# Reshaping a nanobody's interface with a YopX domain protein

A tyrosine on one strand marks this site on a YopX domain-containing protein from Bacillus. Greasy side chains surround it, and acidic loops lie at the edges. The binder is a nanobody, numbered sequentially along its chain rather than by an antibody scheme. All structures and outcomes here come from computation, not from experiment.

Target sequence: MREVEIKFRGKPIEDYGDTKWFYGNAVINYEDKLAYIEAVGQGFVLVEWETIGQFTGFTDSYSNESYEGDIVEYGGWFYIIKWDEEETGFYMHDKNNYEDDHLRMIDISVGEIMDNIYDNQNLIK

Starting nanobody: QVQLQESGGGLVQPGGSLRLSCAASGSISSFLSLGWYRQDPGKGRELVALIFRDGTTYYAGSVKGRFTISRDNAKNTVYLEMSSLKPEDTAVYYCNAVRRSSATSLTLFWGQGTQVTVSS

Predicted complex (target, then binder):
Amino acid sequence: MREVEIKFRGKPIEDYGDTKWFYGNAVINYEDKLAYIEAVGQGFVLVEWETIGQFTGFTDSYSNESYEGDIVEYGGWFYIIKWDEEETGFYMHDKNNYEDDHLRMIDISVGEIMDNIYDNQNLIK
Amino acid sequence: QVQLQESGGGLVQPGGSLRLSCAASGSISSFLSLGWYRQDPGKGRELVALIFRDGTTYYAGSVKGRFTISRDNAKNTVYLEMSSLKPEDTAVYYCNAVRRSSATSLTLFWGQGTQVTVSS
């Protein structure tokens, strides 16, 4: 068991002050769309279903861990980390909707995580 | 507005047992999850046990094998059976319920808490 670290993040439903995201193991009920994140020092935290994102296994140029839904700057352009159902893997989706300009996750190694789609009010626009 | 009221807390010696009850003011059959949390003063609430609507349960590692969560829909009551109690189990125990309030929203309900004290 040495292939990929399995961990998740989510935004808490209740107010935790300045903490906007919790990271760790997840307890997920898909039928009822309930998710809890087991955060170190906090225990299990009920999170918003739509914000649950998996660690991709990749880090950016600053060694920051990337998660599903992150916005990555690469070569002056912005990409969104998404799951590809057909290829069953994460990829960097061209945010500007340019035809076939998507990137593979390995390209994040020279990119920078700037924000995520759930914190849109903090976008780099 | 659903109200939750815990009872059954108290003082017990190490190795002892307690049964906590959480009575709801309305039907619990519609809640997506029911759970027990515990809290020391000045700290965050720690999940102890969780039961989903389908009956699936989850326990914190520190209580697994010693605590059992259950529900009685006819009585609108959630239980926590605690055995082999340790001083570390001393806390205020809170009942929690989660209900879907819209297609995209959840509402959480909390009880007022019941004190459990485990000491020699």

Each trial modifies the reference, meaning the best design so far, and is compared with it.

## CDR2 and the strands around target Tyr36

So here's the deal with the S33I+F52W+R100K variant: it is predicted to bind far worse. In the reference, binder Ser33 hydrogen-bonds to target Tyr36, Phe52 rests against target Val27, Asn29, Leu34 and Tyr36, and Arg100 bonds to the target's Asp32 backbone. The variant has no reliable placement. Isoleucine lacks the hydroxyl, tryptophan is bulkier and lysine has fewer donors, but their effects cannot be separated.

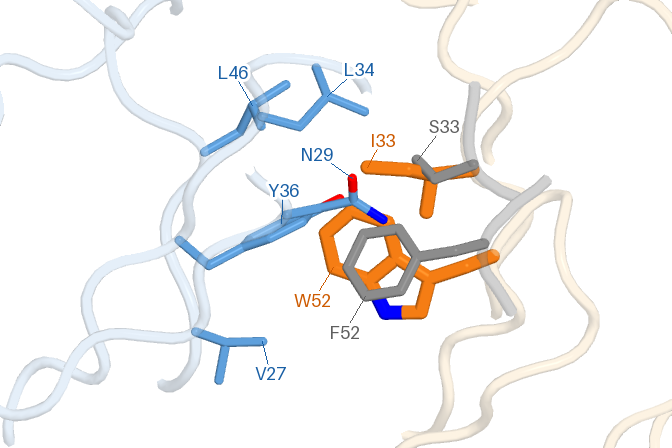
F52W and S33I near target Val27, Asn29, Leu34 and Tyr36, with old side chains gray, new ones orange and target residues blue. These views use one predicted model apiece and draw its polar contacts as dashes; the description keeps to bonds found in a majority of the models.

Consider F52S+L106Y, which greatly worsens predicted binding. Serine removes the CDR2 ring, while tyrosine enlarges a CDR3 leucine lying against target Ile13 and Leu34. No dependable pose emerges, perhaps because one change leaves a gap and the other crowds.

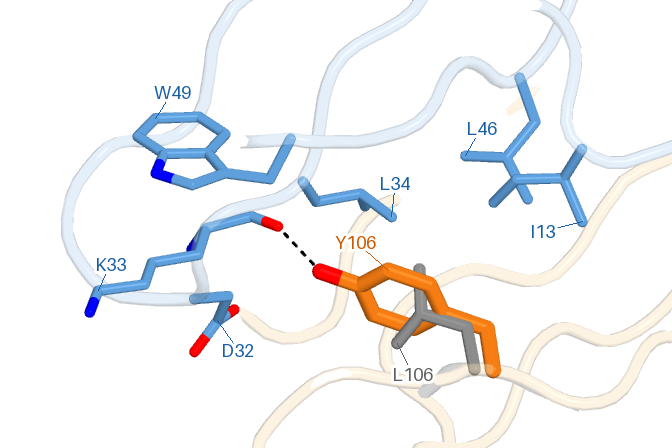
L106Y near target Ile13, Leu34 and Leu46.

With F52Y+Y58P, the modeled association deteriorates, and the placement becomes uncertain. Binder position 52 gains a hydroxyl in largely greasy surroundings. Proline removes the ring covering target Val27 and Phe44, and may also distort the binder's strand.

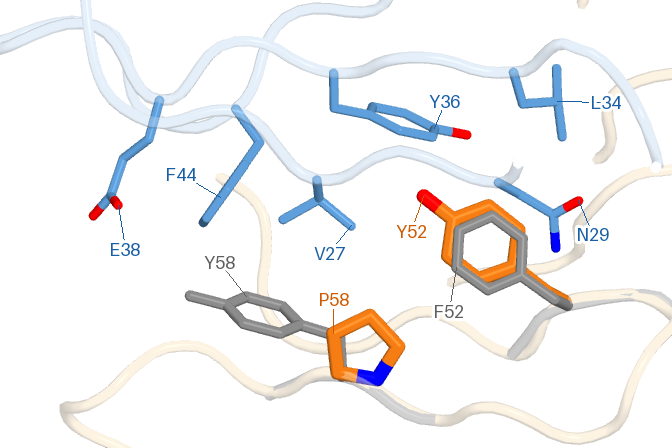
F52Y and Y58P, laid onto the earlier pose, near target Val27, Tyr36 and Phe44.

Following D54G+Y58W+L108I, the binder is expected to bind about as tightly as the reference, which stays. Glycine removes a negative charge near target Glu31 but makes no steady contact. Binder Trp58 still covers target Val27 and Phe44, and Ile108 adds target Ile13 to the leucine's partners, Glu14 and Leu46. The extra contact brings no net gain.

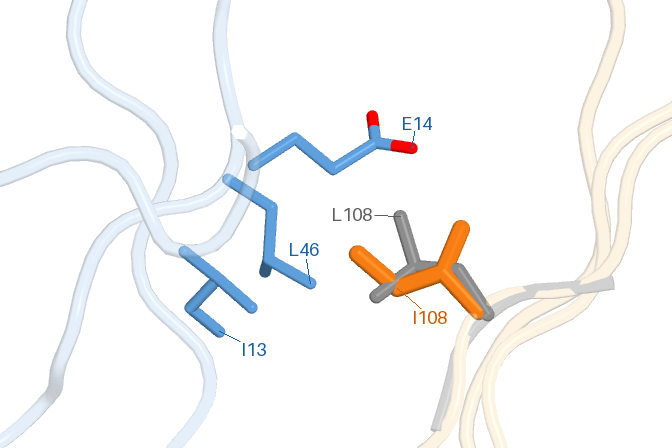
L108I beside target Ile13, Glu14 and Leu46.

What is modeled next is Y58R, and it appears to enhance binding. Arginine lies against target Val27 and Phe44 as tyrosine did, presumably using its hydrocarbon stem, while binder Phe52 loses contact with target Asn29. The contacts do not explain the gain, but position 58 evidently needs no ring. This becomes the reference.

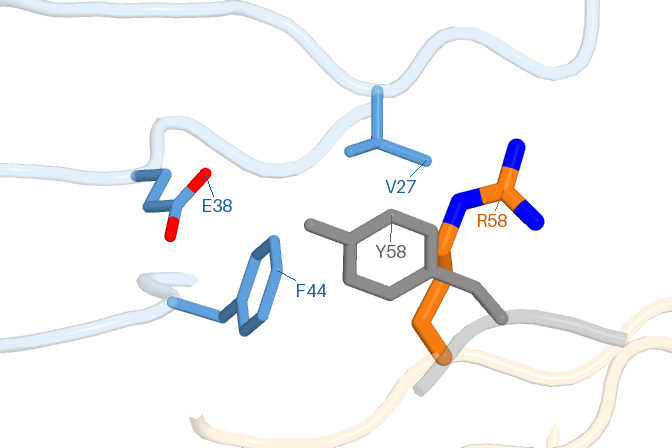
Y58R near target Val27, Glu38 and Phe44.

## CDR1, CDR2 and target Leu34

So here's the deal with L32F: predicted binding is much weaker. Binder Leu32, in CDR1, nestles against target Asp32 and Leu34, and with phenylalanine no convincing pose is found. A flat, rigid ring may fit this spot less well than a branched chain.

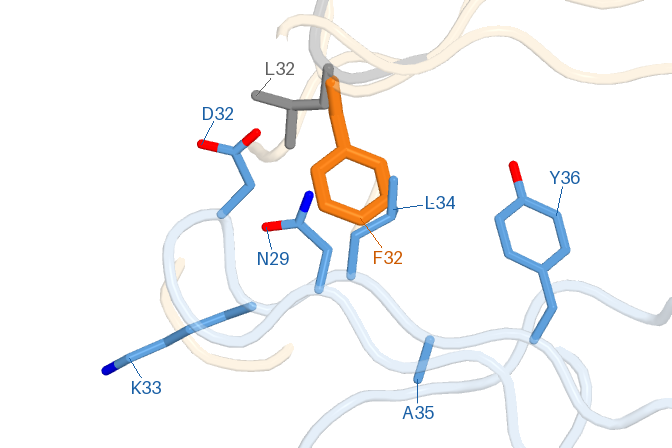
L32F, laid onto the earlier pose, near target Asp32, Leu34 and Tyr36.

Consider L32Q+F52N+Y59Q, which sharply worsens computed binding and leaves the pose unresolved. Polar amides replace two binder side chains that cover target Leu34, plausibly sacrificing hydrophobic burial. Binder Tyr59 only grazed target Phe44, so it had less contact to lose.

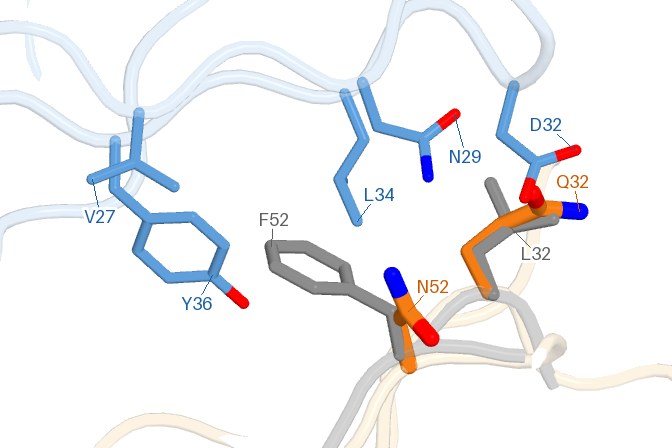
F52N and L32Q, laid onto the earlier pose, near target Val27, Asp32, Leu34 and Tyr36.

With L50I, the predicted association deteriorates greatly. Both isomers touch target Tyr36 from CDR2, so the contacts offer no explanation. Isoleucine branches closer to the backbone, which may sit poorly among this reference's neighboring side chains.

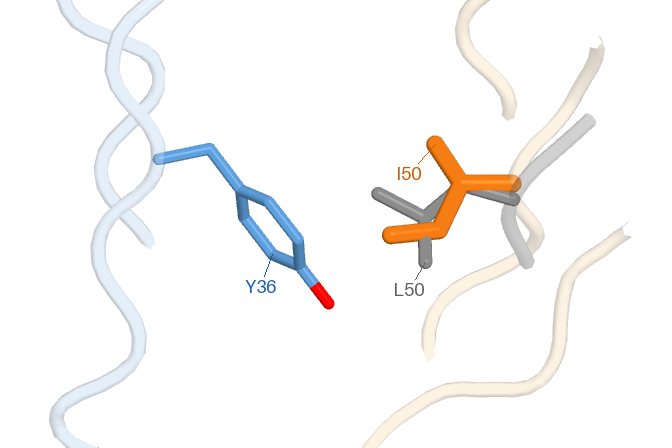
L50I beside target Tyr36.

Following S33A+F52M+L106V, the binder is expected to bind more tightly. Binder Ala33 trades a hydrogen bond to target Tyr36 for nonpolar contact. Met52 keeps target Leu34, leaves Val27 and Tyr36, and reaches Asn29, which now also hydrogen-bonds to binder Asp54. Val106 only brushes target Ile13 and Leu46, where leucine pressed on Ile13. Smaller or more flexible side chains may let the surfaces settle together, though no single change can claim the credit. All three carry forward.

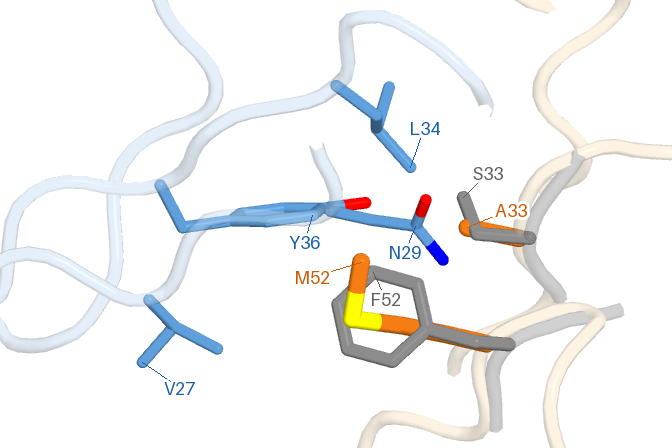
F52M and S33A near target Val27, Asn29, Leu34 and Tyr36.

## CDR3, the acidic loops and target Leu46

What is modeled here is R53T+Y59F+L108R, and it appears to impair binding severely, with no trustworthy pose. Threonine cannot keep binder Arg53's salt bridge to target Asp32. Arg108 might suit target Glu14, but it also brings charge toward greasy Leu46. Binder position 59, marginal beside target Phe44, merely loses a hydroxyl.

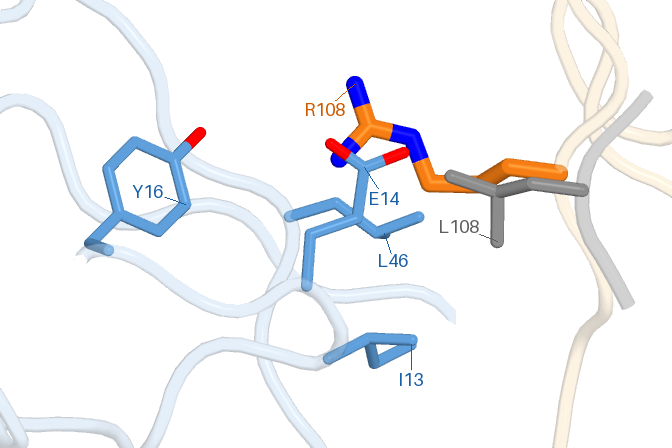
L108R near target Ile13, Glu14 and Leu46.

So here's the deal with V98S+A103E: it is predicted to bind worse. Binder Val98 sat against target Leu46, whereas the smaller, polar serine only skims Leu34. Glu103, like the alanine before it, hardly reaches target Lys33 and forms no salt bridge. Lost hydrophobic contact is the likelier cause.

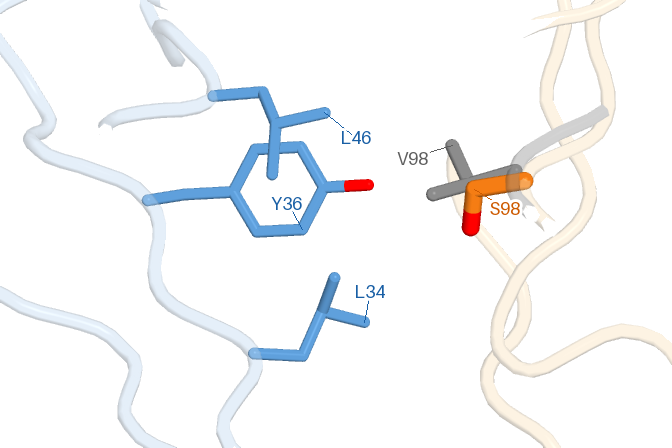
V98S near target Leu34, Tyr36 and Leu46.

Consider R100K+V106A+L108Y, which makes predicted binding far worse and yields no credible placement. Binder Arg100 bonded to the backbone of target Asp32 and Lys33, an arrangement lysine may not reproduce. Alanine trims an already slight contact with target Ile13 and Leu46, and tyrosine adds bulk beside target Glu14 and Leu46.

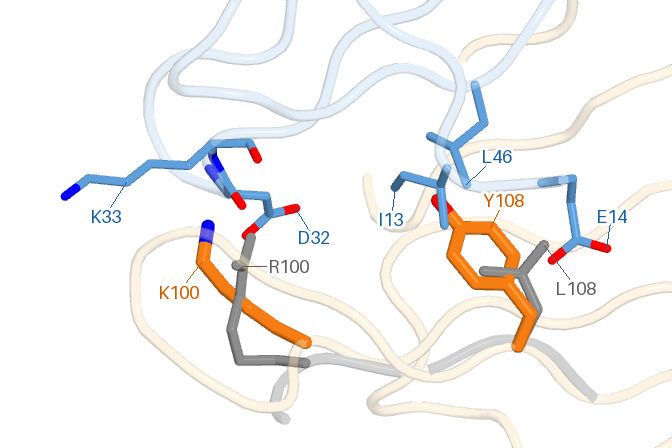
L108Y and R100K, laid onto the earlier pose, near target Glu14, Asp32, Lys33 and Leu46.

With D54Q+R58F+L108Y, the computed association weakens. Binder Gln54 keeps the hydrogen bond to target Asn29 and adds bonds to Glu31 and Asp32. Binder Arg53 gains a salt bridge to target Glu31, and Met52 reaches Tyr36. Binder Tyr108 retains target Glu14 and Leu46, so it need not abolish the pose. However, Phe58 holds only target Val27, and losing Phe44 may outweigh the new contacts.

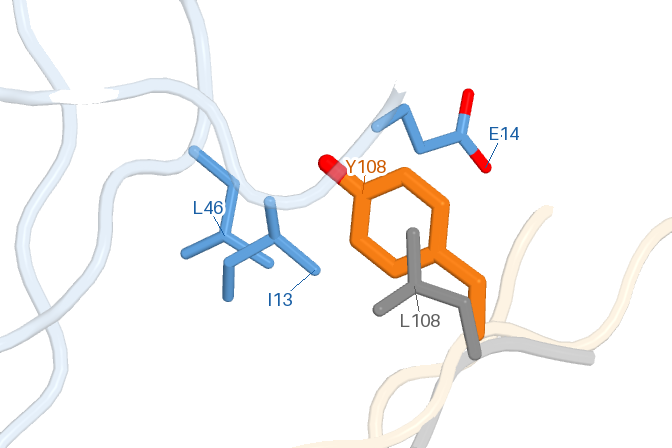
L108Y beside target Ile13, Glu14 and Leu46.

Following R53A+R100F+L108V, the binder is expected to bind less tightly, and it shifts to a different pose. Both arginines that held target Asp32 are gone, and Ala53 only grazes target Leu123. Binder Phe100 lies among target Ile71, Ile117, Asn120, Leu123 and Ile124. Val108 leaves target Glu14 and Leu46 for Trp77, Phe78 and a backbone hydrogen bond with Asn96. The move suggests that the arginines help specify the original site.

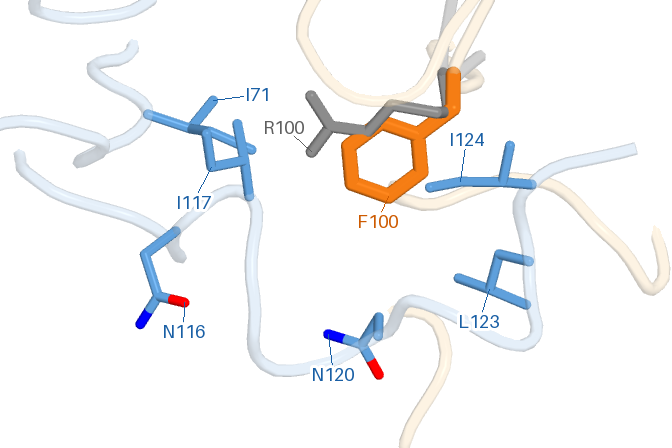
R100F, with the old binder laid onto the new pose, near target Ile71, Ile117, Leu123 and Ile124.

## The target's helix and aromatic patch

What is modeled now is R58L+T104I, and it appears to enhance binding. Binder Leu58 keeps target Val27 and Phe44 and adds Tyr36, which Met52 also reaches. In CDR3, threonine touched only target Glu50, while Ile104 also meets Trp49 on the same helix. Binder Arg100 loses its bond to the target's Lys33 backbone. Both changes put nonpolar carbon against aromatic rings, a plausible shared benefit, and the pair enters the reference.

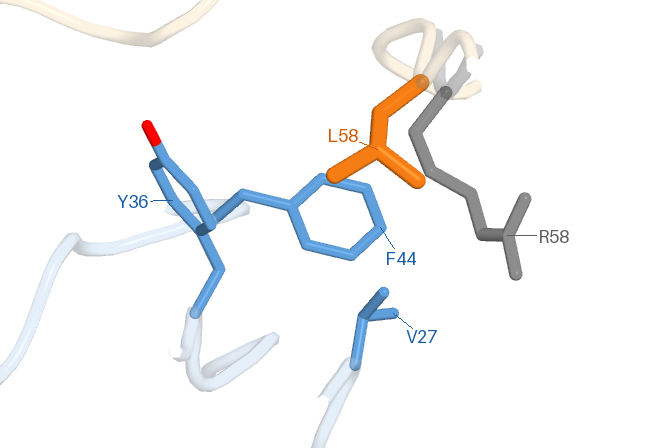
R58L against target Val27, Tyr36 and Phe44.

So here's the deal with L32Y+V98I+I104R: modeled binding is weaker. Binder Tyr32 keeps target Asp32 and Leu34, so a ring can be accommodated in this setting. Ile98 keeps target Leu46, and Met52 gains Asn29. Binder Arg104 touches target Glu50 without a salt bridge and gives up Trp49, which may account for the decline.

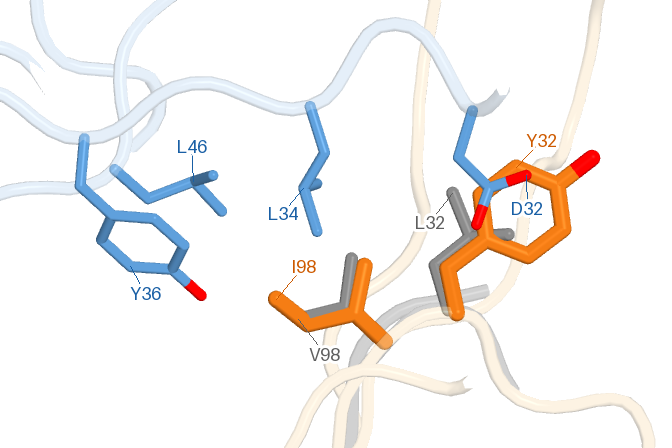
V98I and L32Y near target Asp32, Leu34, Tyr36 and Leu46.

Consider L32D+A33H+M52L, which greatly worsens predicted binding and gives no settled pose. Aspartate puts a negative charge where binder Leu32 met target Asp32 and Leu34, inviting repulsion. Histidine adds bulk where alanine lightly touched target Leu34 and Tyr36, and leucine is less adaptable than the methionine covering that same pair.

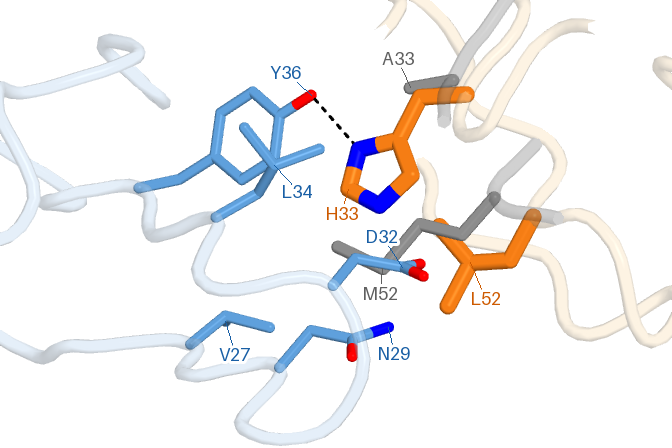
A33H and M52L near target Asn29, Leu34 and Tyr36.

With L50I+D54Q, the predicted association holds about level, and the reference stays. Binder Ile50 keeps target Tyr36, and Gln54 again extends hydrogen bonding from target Asn29 to Glu31 and Asp32. Binder Leu47 gains target Tyr36, and Met52 gains Asn29. L50I alone was very costly earlier, so either glutamine compensates or the remodeled surroundings tolerate it.

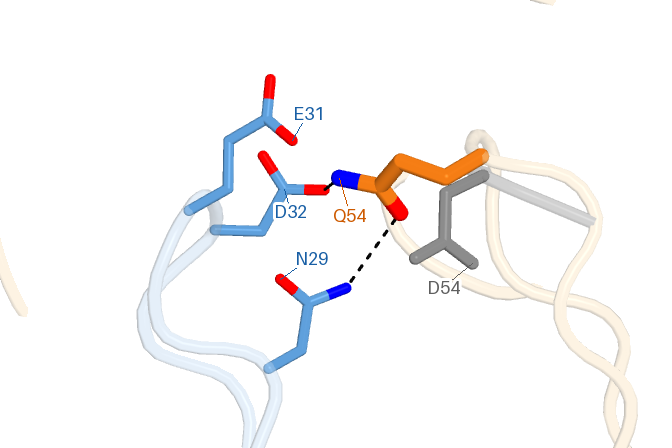
D54Q near target Asn29, Glu31 and Asp32.

## The whole interface

The best design carries S33A+F52M+Y58L+T104I+L106V. It is predicted to bind far better than the starting nanobody, with moderate confidence in the modeled interface.

Final nanobody: QVQLQESGGGLVQPGGSLRLSCAASGSISSFLALGWYRQDPGKGRELVALIMRDGTTLYAGSVKGRFTISRDNAKNTVYLEMSSLKPEDTAVYYCNAVRRSSAISVTLFWGQGTQVTVSS

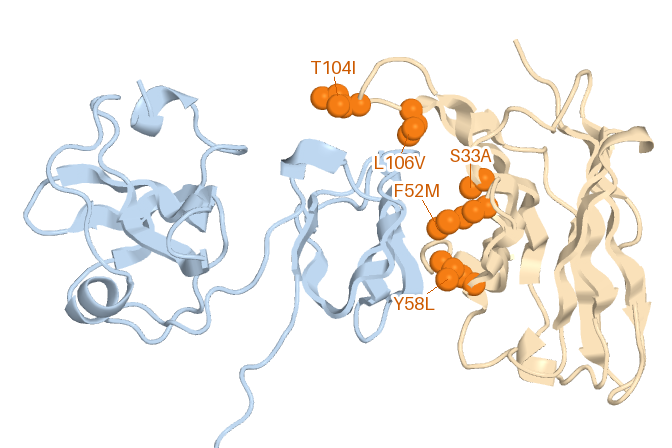
The final complex, with the target pale blue, the binder pale orange and side chains that differ from the start as orange spheres.

The predictions favor medium-sized nonpolar side chains over the target's strands. Binder Leu32 and Met52 cover target Leu34, while Leu50, Met52 and Leu58 surround Tyr36, with a small residue at binder position 33. Leu58 also spans target Val27 and Phe44, the latter shared with framework Leu47. In CDR3, binder Val98 and Leu108 cover target Leu46, and Ile104 reaches Trp49.

At the edges, the favored design keeps binder Arg53 and Arg100 on target Asp32. It has hydrogen bonds from binder Asp54 to target Asn29, from Trp110 to target Glu14, and from Arg45, through a backbone bond, to target Gln42.

The predictions discourage replacing the two arginines at target Asp32, placing polar residues at binder positions 32, 52 or 98, and adding bulk at 32 or 33, although most of that evidence comes from combined changes. Extra hydrogen bonds do not by themselves ensure better predicted binding, and even a swap between isomers needs checking in its own setting.